The starting design was a nanobody of 122 residues, set against an iron-sulfur cluster biosynthesis family protein from Lactobacillus. Nothing was measured experimentally: all structures and binding effects were computational predictions.

Target sequence: MSNSETVNVNIKSAAADKVKNQVEDGQIVLLSLNDGSNKYSDVGGSCAAGSRFQFVILDKQDPDFSIEVENNAGLKIYTSPAEMQYLGNDLVVDVKNAAMSLSDDSGVIDGAMTINEYKPSDQ

Starting nanobody: DVQLVESGGGSVQAGGSLRLSCAASGRTSSIEDRAWFRQAPGKEREFVVAIKLDDGYASYADSVKGRFTISVDNAKDTVYLQMNSLKPEDTAVYYCAAIDKDPVTGIYRIYWGLGTQVTVSS

Modelled complex:
Amino acid sequence: MSNSETVNVNIKSAAADKVKNQVEDGQIVLLSLNDGSNKYSDVGGSCAAGSRFQFVILDKQDPDFSIEVENNAGLKIYTSPAEMQYLGNDLVVDVKNAAMSLSDDSGVIDGAMTINEYKPSDQ
Amino acid sequence: DVQLVESGGGSVQAGGSLRLSCAASGRTSSIEDRAWFRQAPGKEREFVVAIKLDDGYASYADSVKGRFTISVDNAKDTVYLQMNSLKPEDTAVYYCAAIDKDPVTGIYRIYWGLGTQVTVSS
């Protein structure tokens, strides 16, 4: 049987502050795997776990990441089909012990989420 | 709801080709993306390819670029995965997926098929 998961995230105030401090007007945020599967990853190797995540700050949209992530923080957040396979229901981003975590109704997805700014001007 | 049925899996020698199909039925009019994932024994499921139905933009995993091609027949609500130059590493259960955006709420959902086995022998 096929199953479904929804993409909506509750970003707690401390986490929202951390992200907003780094996002300038007009920038967008990707909810992206950080496991070596895409160009934003800083973790390499074929054995990387597919549950490592980051927020990536960009100046313009990436067409690979066109799925909007609804959120309560007023951020323009996007993801891709690759990420959706790991995202369950009732997504929450919070700060615990100075670390940003991503969780769903089944528990913690990534307890050490990072924020990165991606500057692809070096072509 | 959306139901997805894969077909076309089978066994092939390395270097061969297979074409997978995924037919969607049910409430398909708000589907925005179609995708293929795969899961090899003992590994996590991994992304293979996605295509946006509105403009045909396709995004491939690096491991399959140049070898796999996704295509869509919108009249049949069916997507295809043409898999060429197959390698033993491509052995996996292949799952199709559909990403639906509720036109009223804007909330995305992902729907999964049951999977079809692809086996590539050396």

Residues were numbered sequentially along each chain, without an antibody scheme. The nanobody's CDR3 lay along a strand near the target's N-terminus, where binder Y108 and I110 made backbone hydrogen bonds with target V7 and E5. Framework residues F37, R45, F47 and W112 met the target's helical stretch from P81 to Y86, helped by A50 of CDR2 and I99 of CDR3. Also in CDR2, Y57 and S59 hydrogen-bonded to D64 in a target loop. Each round was compared with the parent, the best design up to that point.

## Round 1: Y108R

Besides its backbone bond, Y108 in CDR3 rested against target V7, I67 and E68. Arginine in its place brought a large predicted loss, and the binder could no longer be placed reliably. Although arginine could offer E68 a charge partner, it was probably a poor replacement for a ring covering valine and isoleucine.

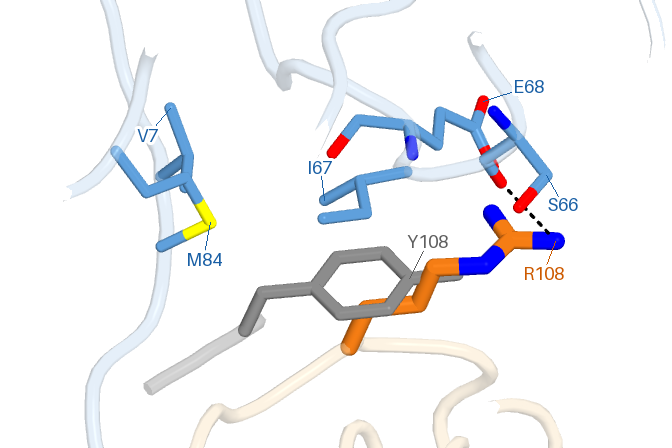
Y108R beside target V7, I67 and E68, with the old side chain gray, the new one orange and target residues blue. These views use one predicted model apiece and draw its polar contacts as dashes; a bond that most other predictions lack is treated as absent in the text.

## Round 2: A35F, K101Q and I110N

A35 in CDR1 and K101 in CDR3 had no lasting contacts, whereas I110 lay against target E5 and M84. Predicted affinity decreased sharply, with no dependable model of the complex. A polar amide next to methionine was a plausible cause, though the three substitutions were not separated.

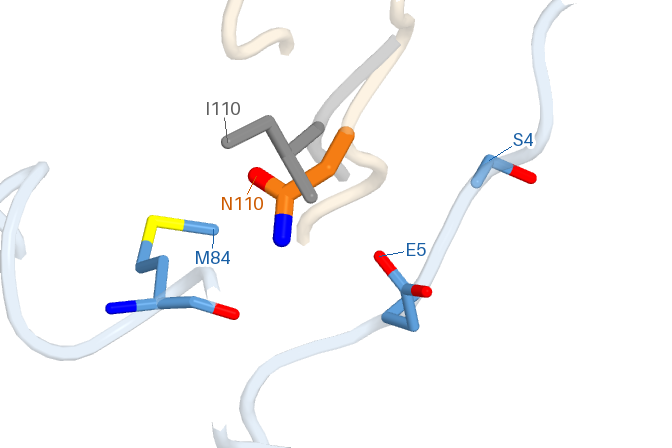
I110N laid onto the parent's pose, with target S4, E5 and M84.

## Round 3: S59D

Aspartate replaced the CDR2 serine that hydrogen-bonded to target D64. The result was a large predicted loss and an uncertain binding mode. Exchanging a hydroxyl for a carboxylate probably removed the donor and set like charges face to face.

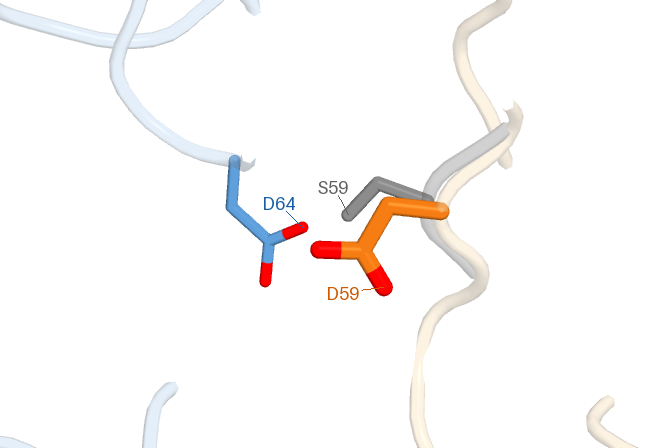
S59D superimposed on the parent's pose, near target D64.

## Round 4: Y57K, I99M and K101Y

Y57 covered target P63 and D64, I99 sat among target I67, P81 and M84, and K101 had no regular partner. With all three replaced, predicted affinity decreased greatly. No convincing placement emerged. Losing a ring and a branched side chain may have loosened separate patches at once, but their shares were unknown.

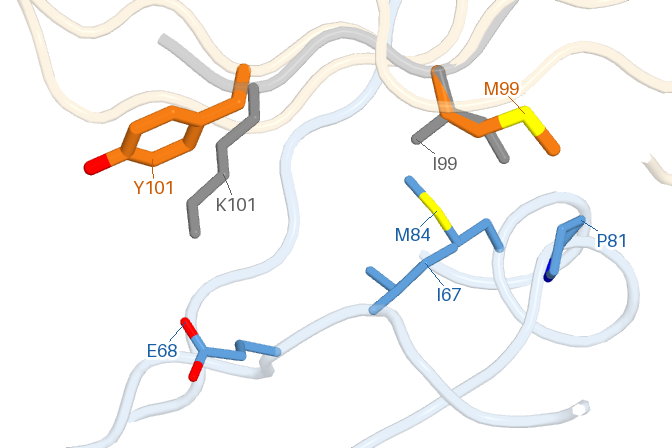
I99M and K101Y laid onto the parent's pose, with target I67, E68, P81 and M84.

## Round 5: D102N

D102 in CDR3, which made no persistent contact with the target, was changed to its neutral amide. Predicted affinity increased, and the variant became the parent. N102 also stayed clear of the target, while binder I107 gained contact with target E70 and binder Y108 stopped packing against target V7. Removing the charge may have adjusted the loop or eased its approach to an acidic surface.

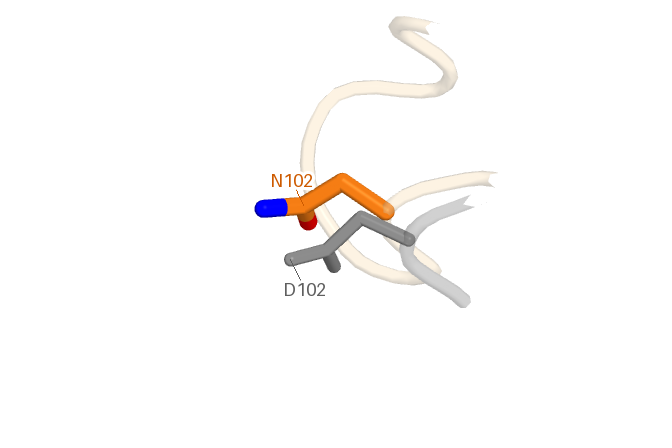
D102N, with no target residue near enough to be drawn.

## Round 6: A50L, K52Q and R109Q

In CDR2, A50 touched target P81 and K52 grazed target S66. In CDR3, R109 lay along target S4 and T6, hydrogen-bonding to the serine. Together the substitutions gave a large predicted loss and no trustworthy pose. Leucine may have crowded P81, or the positive charges may have been missed.

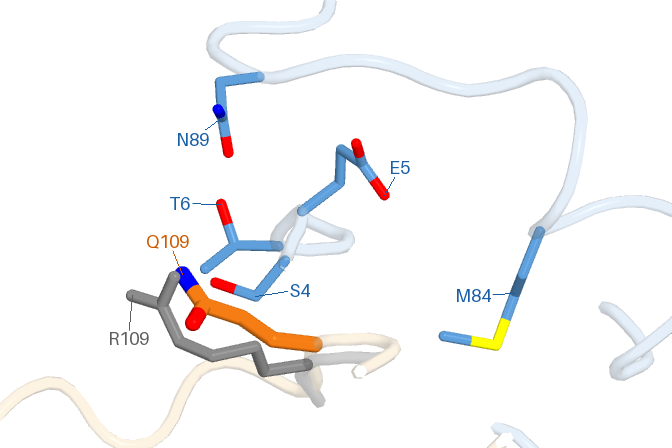
R109Q overlaid on the parent's pose, near target S4, E5 and T6.

## Round 7: Y57L

Leucine replaced the CDR2 tyrosine whose ring met target P63 and D64 and which hydrogen-bonded to D64. Predicted affinity decreased steeply, and the complex became poorly defined. Hydrophobic bulk alone apparently could not stand in for tyrosine, leaving its flat ring or its hydroxyl as the likely missing feature.

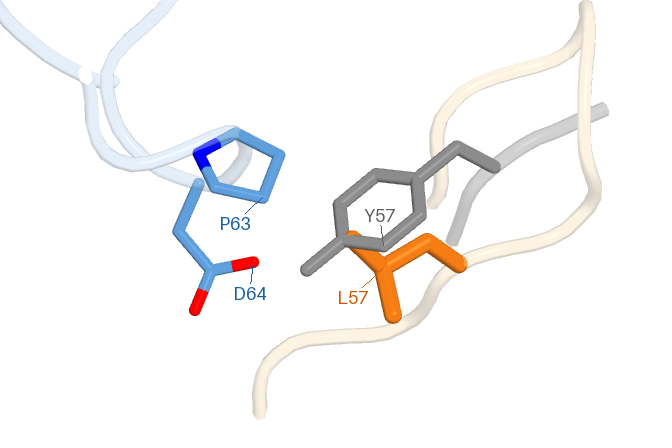
Y57L beside target P63 and D64.

## Round 8: K52R

K52 in CDR2, only in glancing contact with target S66, became arginine. A large predicted loss followed. Yet R52 packed against S66 and hydrogen-bonded both to it and to the backbone of target P63, while binder I107 lost target E70. The local contacts did not explain the outcome, a reminder that added hydrogen bonds need not improve an interface.

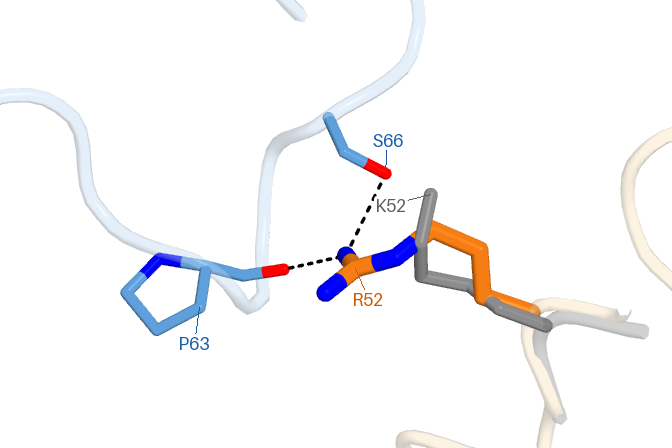
K52R with target P63 and S66.

## Round 9: R34M

R34 in CDR1 had no consistent partner on the target. Methionine there decreased predicted affinity. It found no partner either, and binder I107 lost contact with target N8. The effect was presumably indirect, perhaps through support of the neighboring loops.

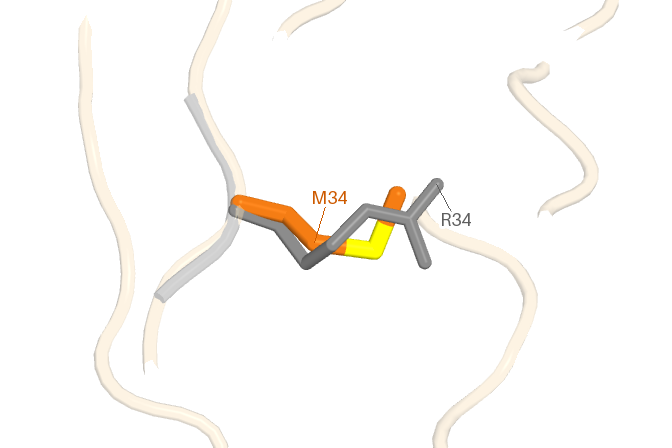
R34M, with no target residue within drawing range.

## Round 10: T105K, Y108M and R109L

All three sites lay in CDR3. T105 brushed target E70, Y108 paired with target V7 and covered I67 and E68, and R109 engaged target S4 and T6. The predicted loss was large, and the binder had no well-defined position. Removal of the Y108 ring was a likely contributor, as in round 1, though it was not isolated here.

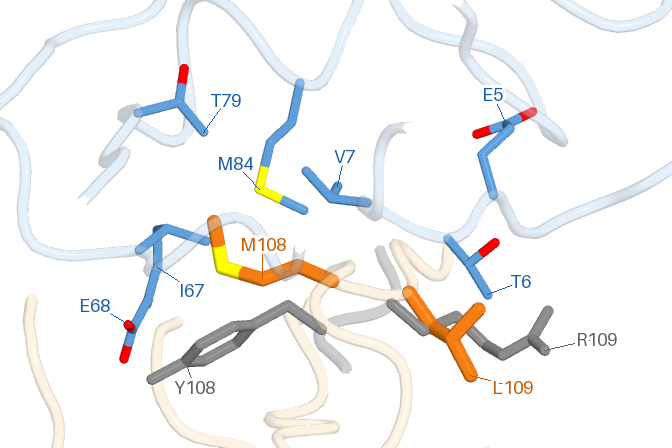
Y108M and R109L laid onto the parent's pose, with target T6, V7, I67 and E68.

## Round 11: T28I, Y57K and I107R

T28 in CDR1 made no regular contact, Y57 held target P63 and D64, and I107 in CDR3 touched target T6, N8 and E70. Predicted affinity decreased sharply, leaving no reliable pose. Any attraction of the new cations to D64 and E70 seemingly failed to repay the lost packing, although no single substitution could be blamed.

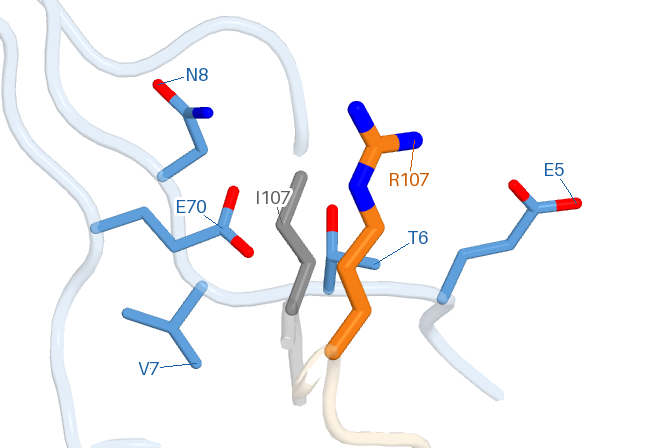
I107R near target T6, N8 and E70.

## Round 12: D33S

D33 in CDR1 just reached target S66 and I67. Shortening it to serine produced a large predicted loss. S33 had no lasting contact, and CDR3 loosened too: I107 left target N8 and E70, and Y108 lost its backbone bond to target V7. Serine may have been too small to keep this part of the binder seated.

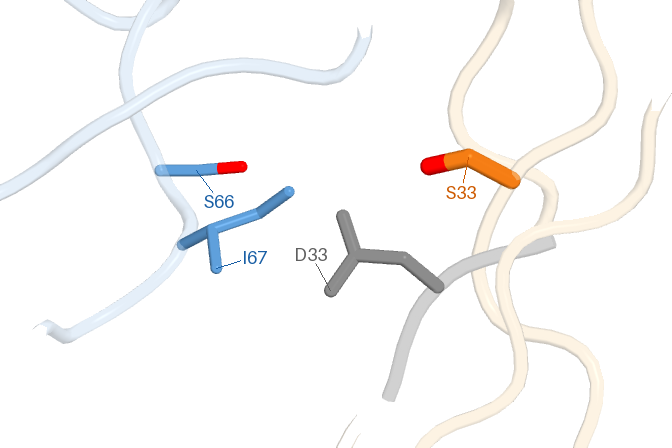
D33S beside target S66 and I67.

## Round 13: S30N, D33F and K52R

S30 in CDR1 had no stable contact, while D33 skimmed target S66 and I67, and K52 skimmed S66. The combination gave a predicted gain and was carried forward along with D102N.

F33 packed against target I67 and P81, R52 hydrogen-bonded to target S66 and the P63 backbone, and N30 remained unengaged. Binder F37 gave up target P81, and binder I107 gave up target N8 and E70. Because K52R alone had been unfavorable, its new context evidently mattered. The ring on a hydrophobic patch was the most plausible explanation, but D33F was never tried alone.

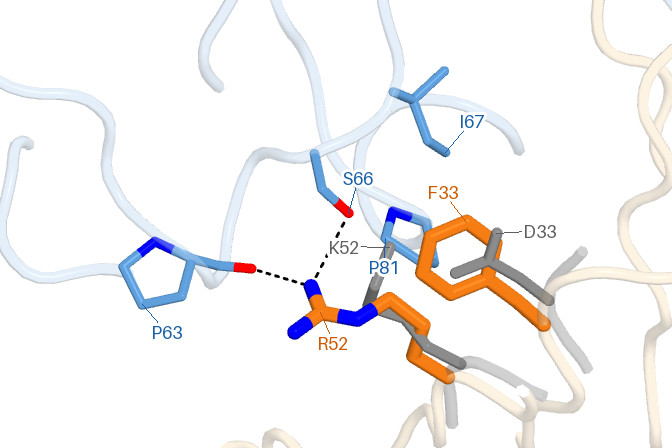
D33F and K52R with target P63, S66, I67 and P81.

## Round 14: I99M

I99 in CDR3 bridged target I67, P81 and M84. With methionine, predicted affinity decreased. M99 kept P81 and M84 but lost I67, and contacts gained by binder F47, Y108 and R109 with target P81, V7 and T6, respectively, did not compensate. Branched isoleucine probably fitted this space better than a flexible, linear chain.

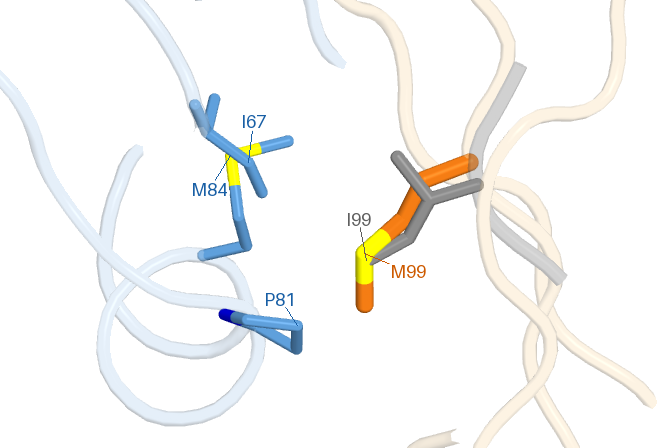
I99M among target I67, P81 and M84.

## Round 15: F33R

Arginine replaced the CDR1 phenylalanine lying on target I67 and P81. This caused a large predicted loss, with no credible placement of the binder. A long cation probably suited the nonpolar patch poorly. Taken with the serine and aspartate variants, the result suggested that size helped here only with suitable chemistry.

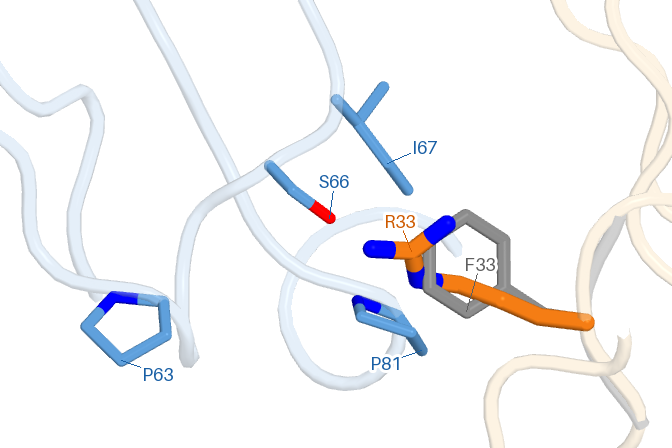
F33R laid onto the parent's pose, with target P63, S66, I67 and P81.

## Round 16: Y57H, R109T and Y111Q

In this parent, Y57 still held target P63 and D64, whereas in CDR3 R109 only grazed target M84 and Y111 had no firm contact. Predicted affinity decreased greatly. H57 kept a hydrogen bond to D64 but lost the packing, T109 and Q111 added nothing, and binder I107 left target T6. The hydrogen bond alone seemed insufficient at position 57, although the CDR3 substitutions could also have been responsible.

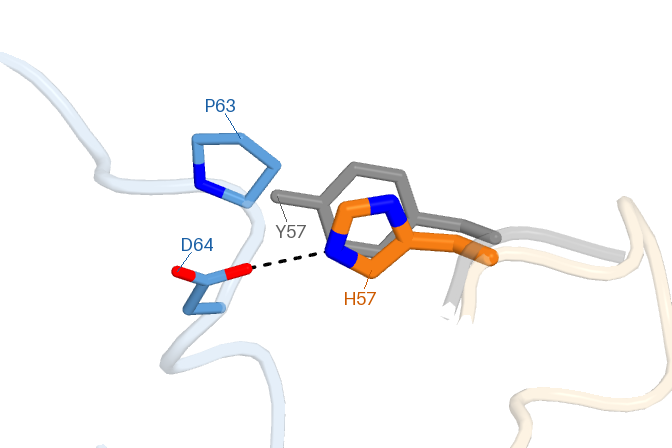
Y57H beside target P63 and D64.

## Round 17: Y57A

Alanine removed both the ring and the hydroxyl with which Y57 engaged target P63 and D64. The predicted loss was large. A57 no longer held the target, and a gained contact between binder Y108 and target E68 did not make up for it. A methyl group was probably too short to reach the loop.

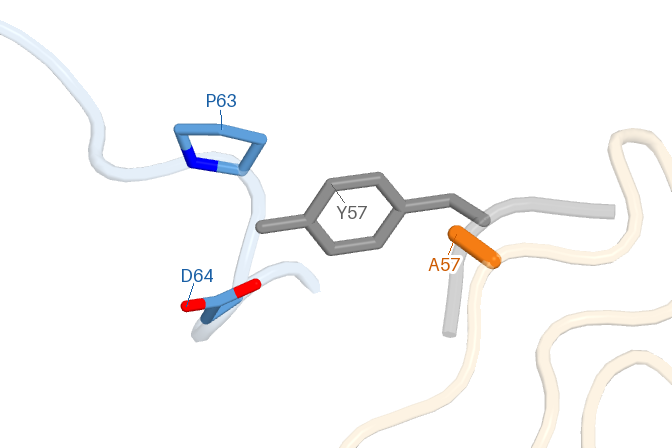
Y57A with target P63 and D64.

## Round 18: Y57F, A58T and Y111T

Y57, packed against target P63 and D64 and hydrogen-bonded to the latter, lost only its hydroxyl. Its neighbor A58 and Y111 in CDR3, both without lasting contacts, became threonines. Predicted affinity increased, and the variant replaced the parent.

F57 rested against D64 without a hydrogen bond, T111 touched target S4, and T58 had no partner. Binder I107 regained target N8 and E70, and Y108 its backbone bond to target V7. In the framework, F37 lost target A82 and R45 lost a hydrogen bond to target Q85. Alongside the other variants at position 57, this suggested that the six-membered ring mattered more than the hydroxyl, though the gain could not be assigned to any one substitution.

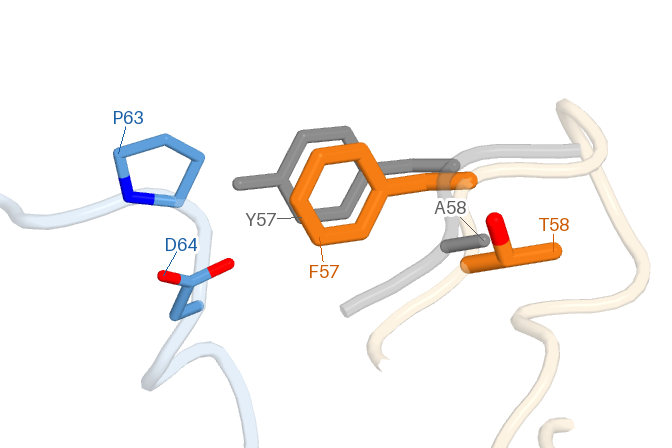
Y57F and A58T near target P63 and D64.

## The resulting design

The round 18 variant was the best overall, with a large predicted gain over the start. It carried S30N, D33F, K52R, Y57F, A58T, D102N and Y111T, and its interface was modelled with confidence.

Final nanobody: DVQLVESGGGSVQAGGSLRLSCAASGRTSNIEFRAWFRQAPGKEREFVVAIRLDDGFTSYADSVKGRFTISVDNAKDTVYLQMNSLKPEDTAVYYCAAIDKNPVTGIYRITWGLGTQVTVSS

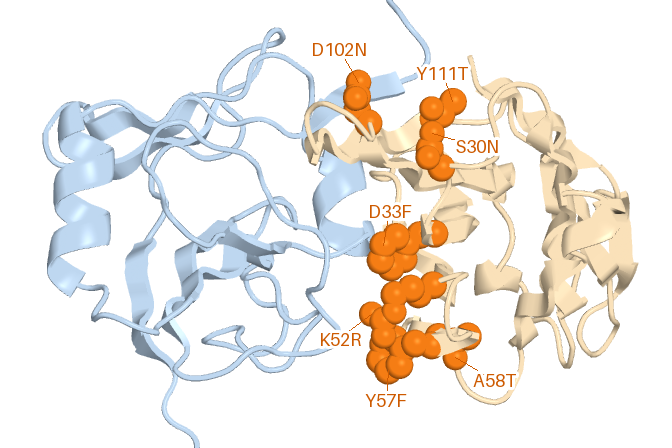
The final complex, with the target pale blue, the binder pale orange and side chains that differ from the start as orange spheres.

The predictions favored a binder whose CDR3 backbone paired with target E5 and V7, supported by tyrosine at binder position 108 and isoleucines at 107 and 110. Over target I67, P81 and M84 they favored nonpolar packing, with a branched side chain at binder 99, phenylalanine at 33 and a small alanine at 50. Beside the target's P63 to S66 loop they favored tyrosine or phenylalanine at binder 57 and serine over aspartate at 59. Arginine at 52 was favored only in company with N30 and F33. The evidence for F33, F57 and positions 50, 107 and 110 came from combined substitutions, and framework residues F37, R45, F47 and W112, which held the target's helical stretch, were never varied.

The predictions disfavored an acid facing target D64, arginine in place of the rings at binder 33 and 108, serine at 33, and small or aliphatic side chains at 57. Binder positions outside the contact surface also counted, with arginine preferred to methionine at 34 and asparagine to aspartate at 102. Although the site carried several acidic residues, the predictions favored keeping well-fitted rings and branched hydrophobic side chains over exchanging them for positive charge.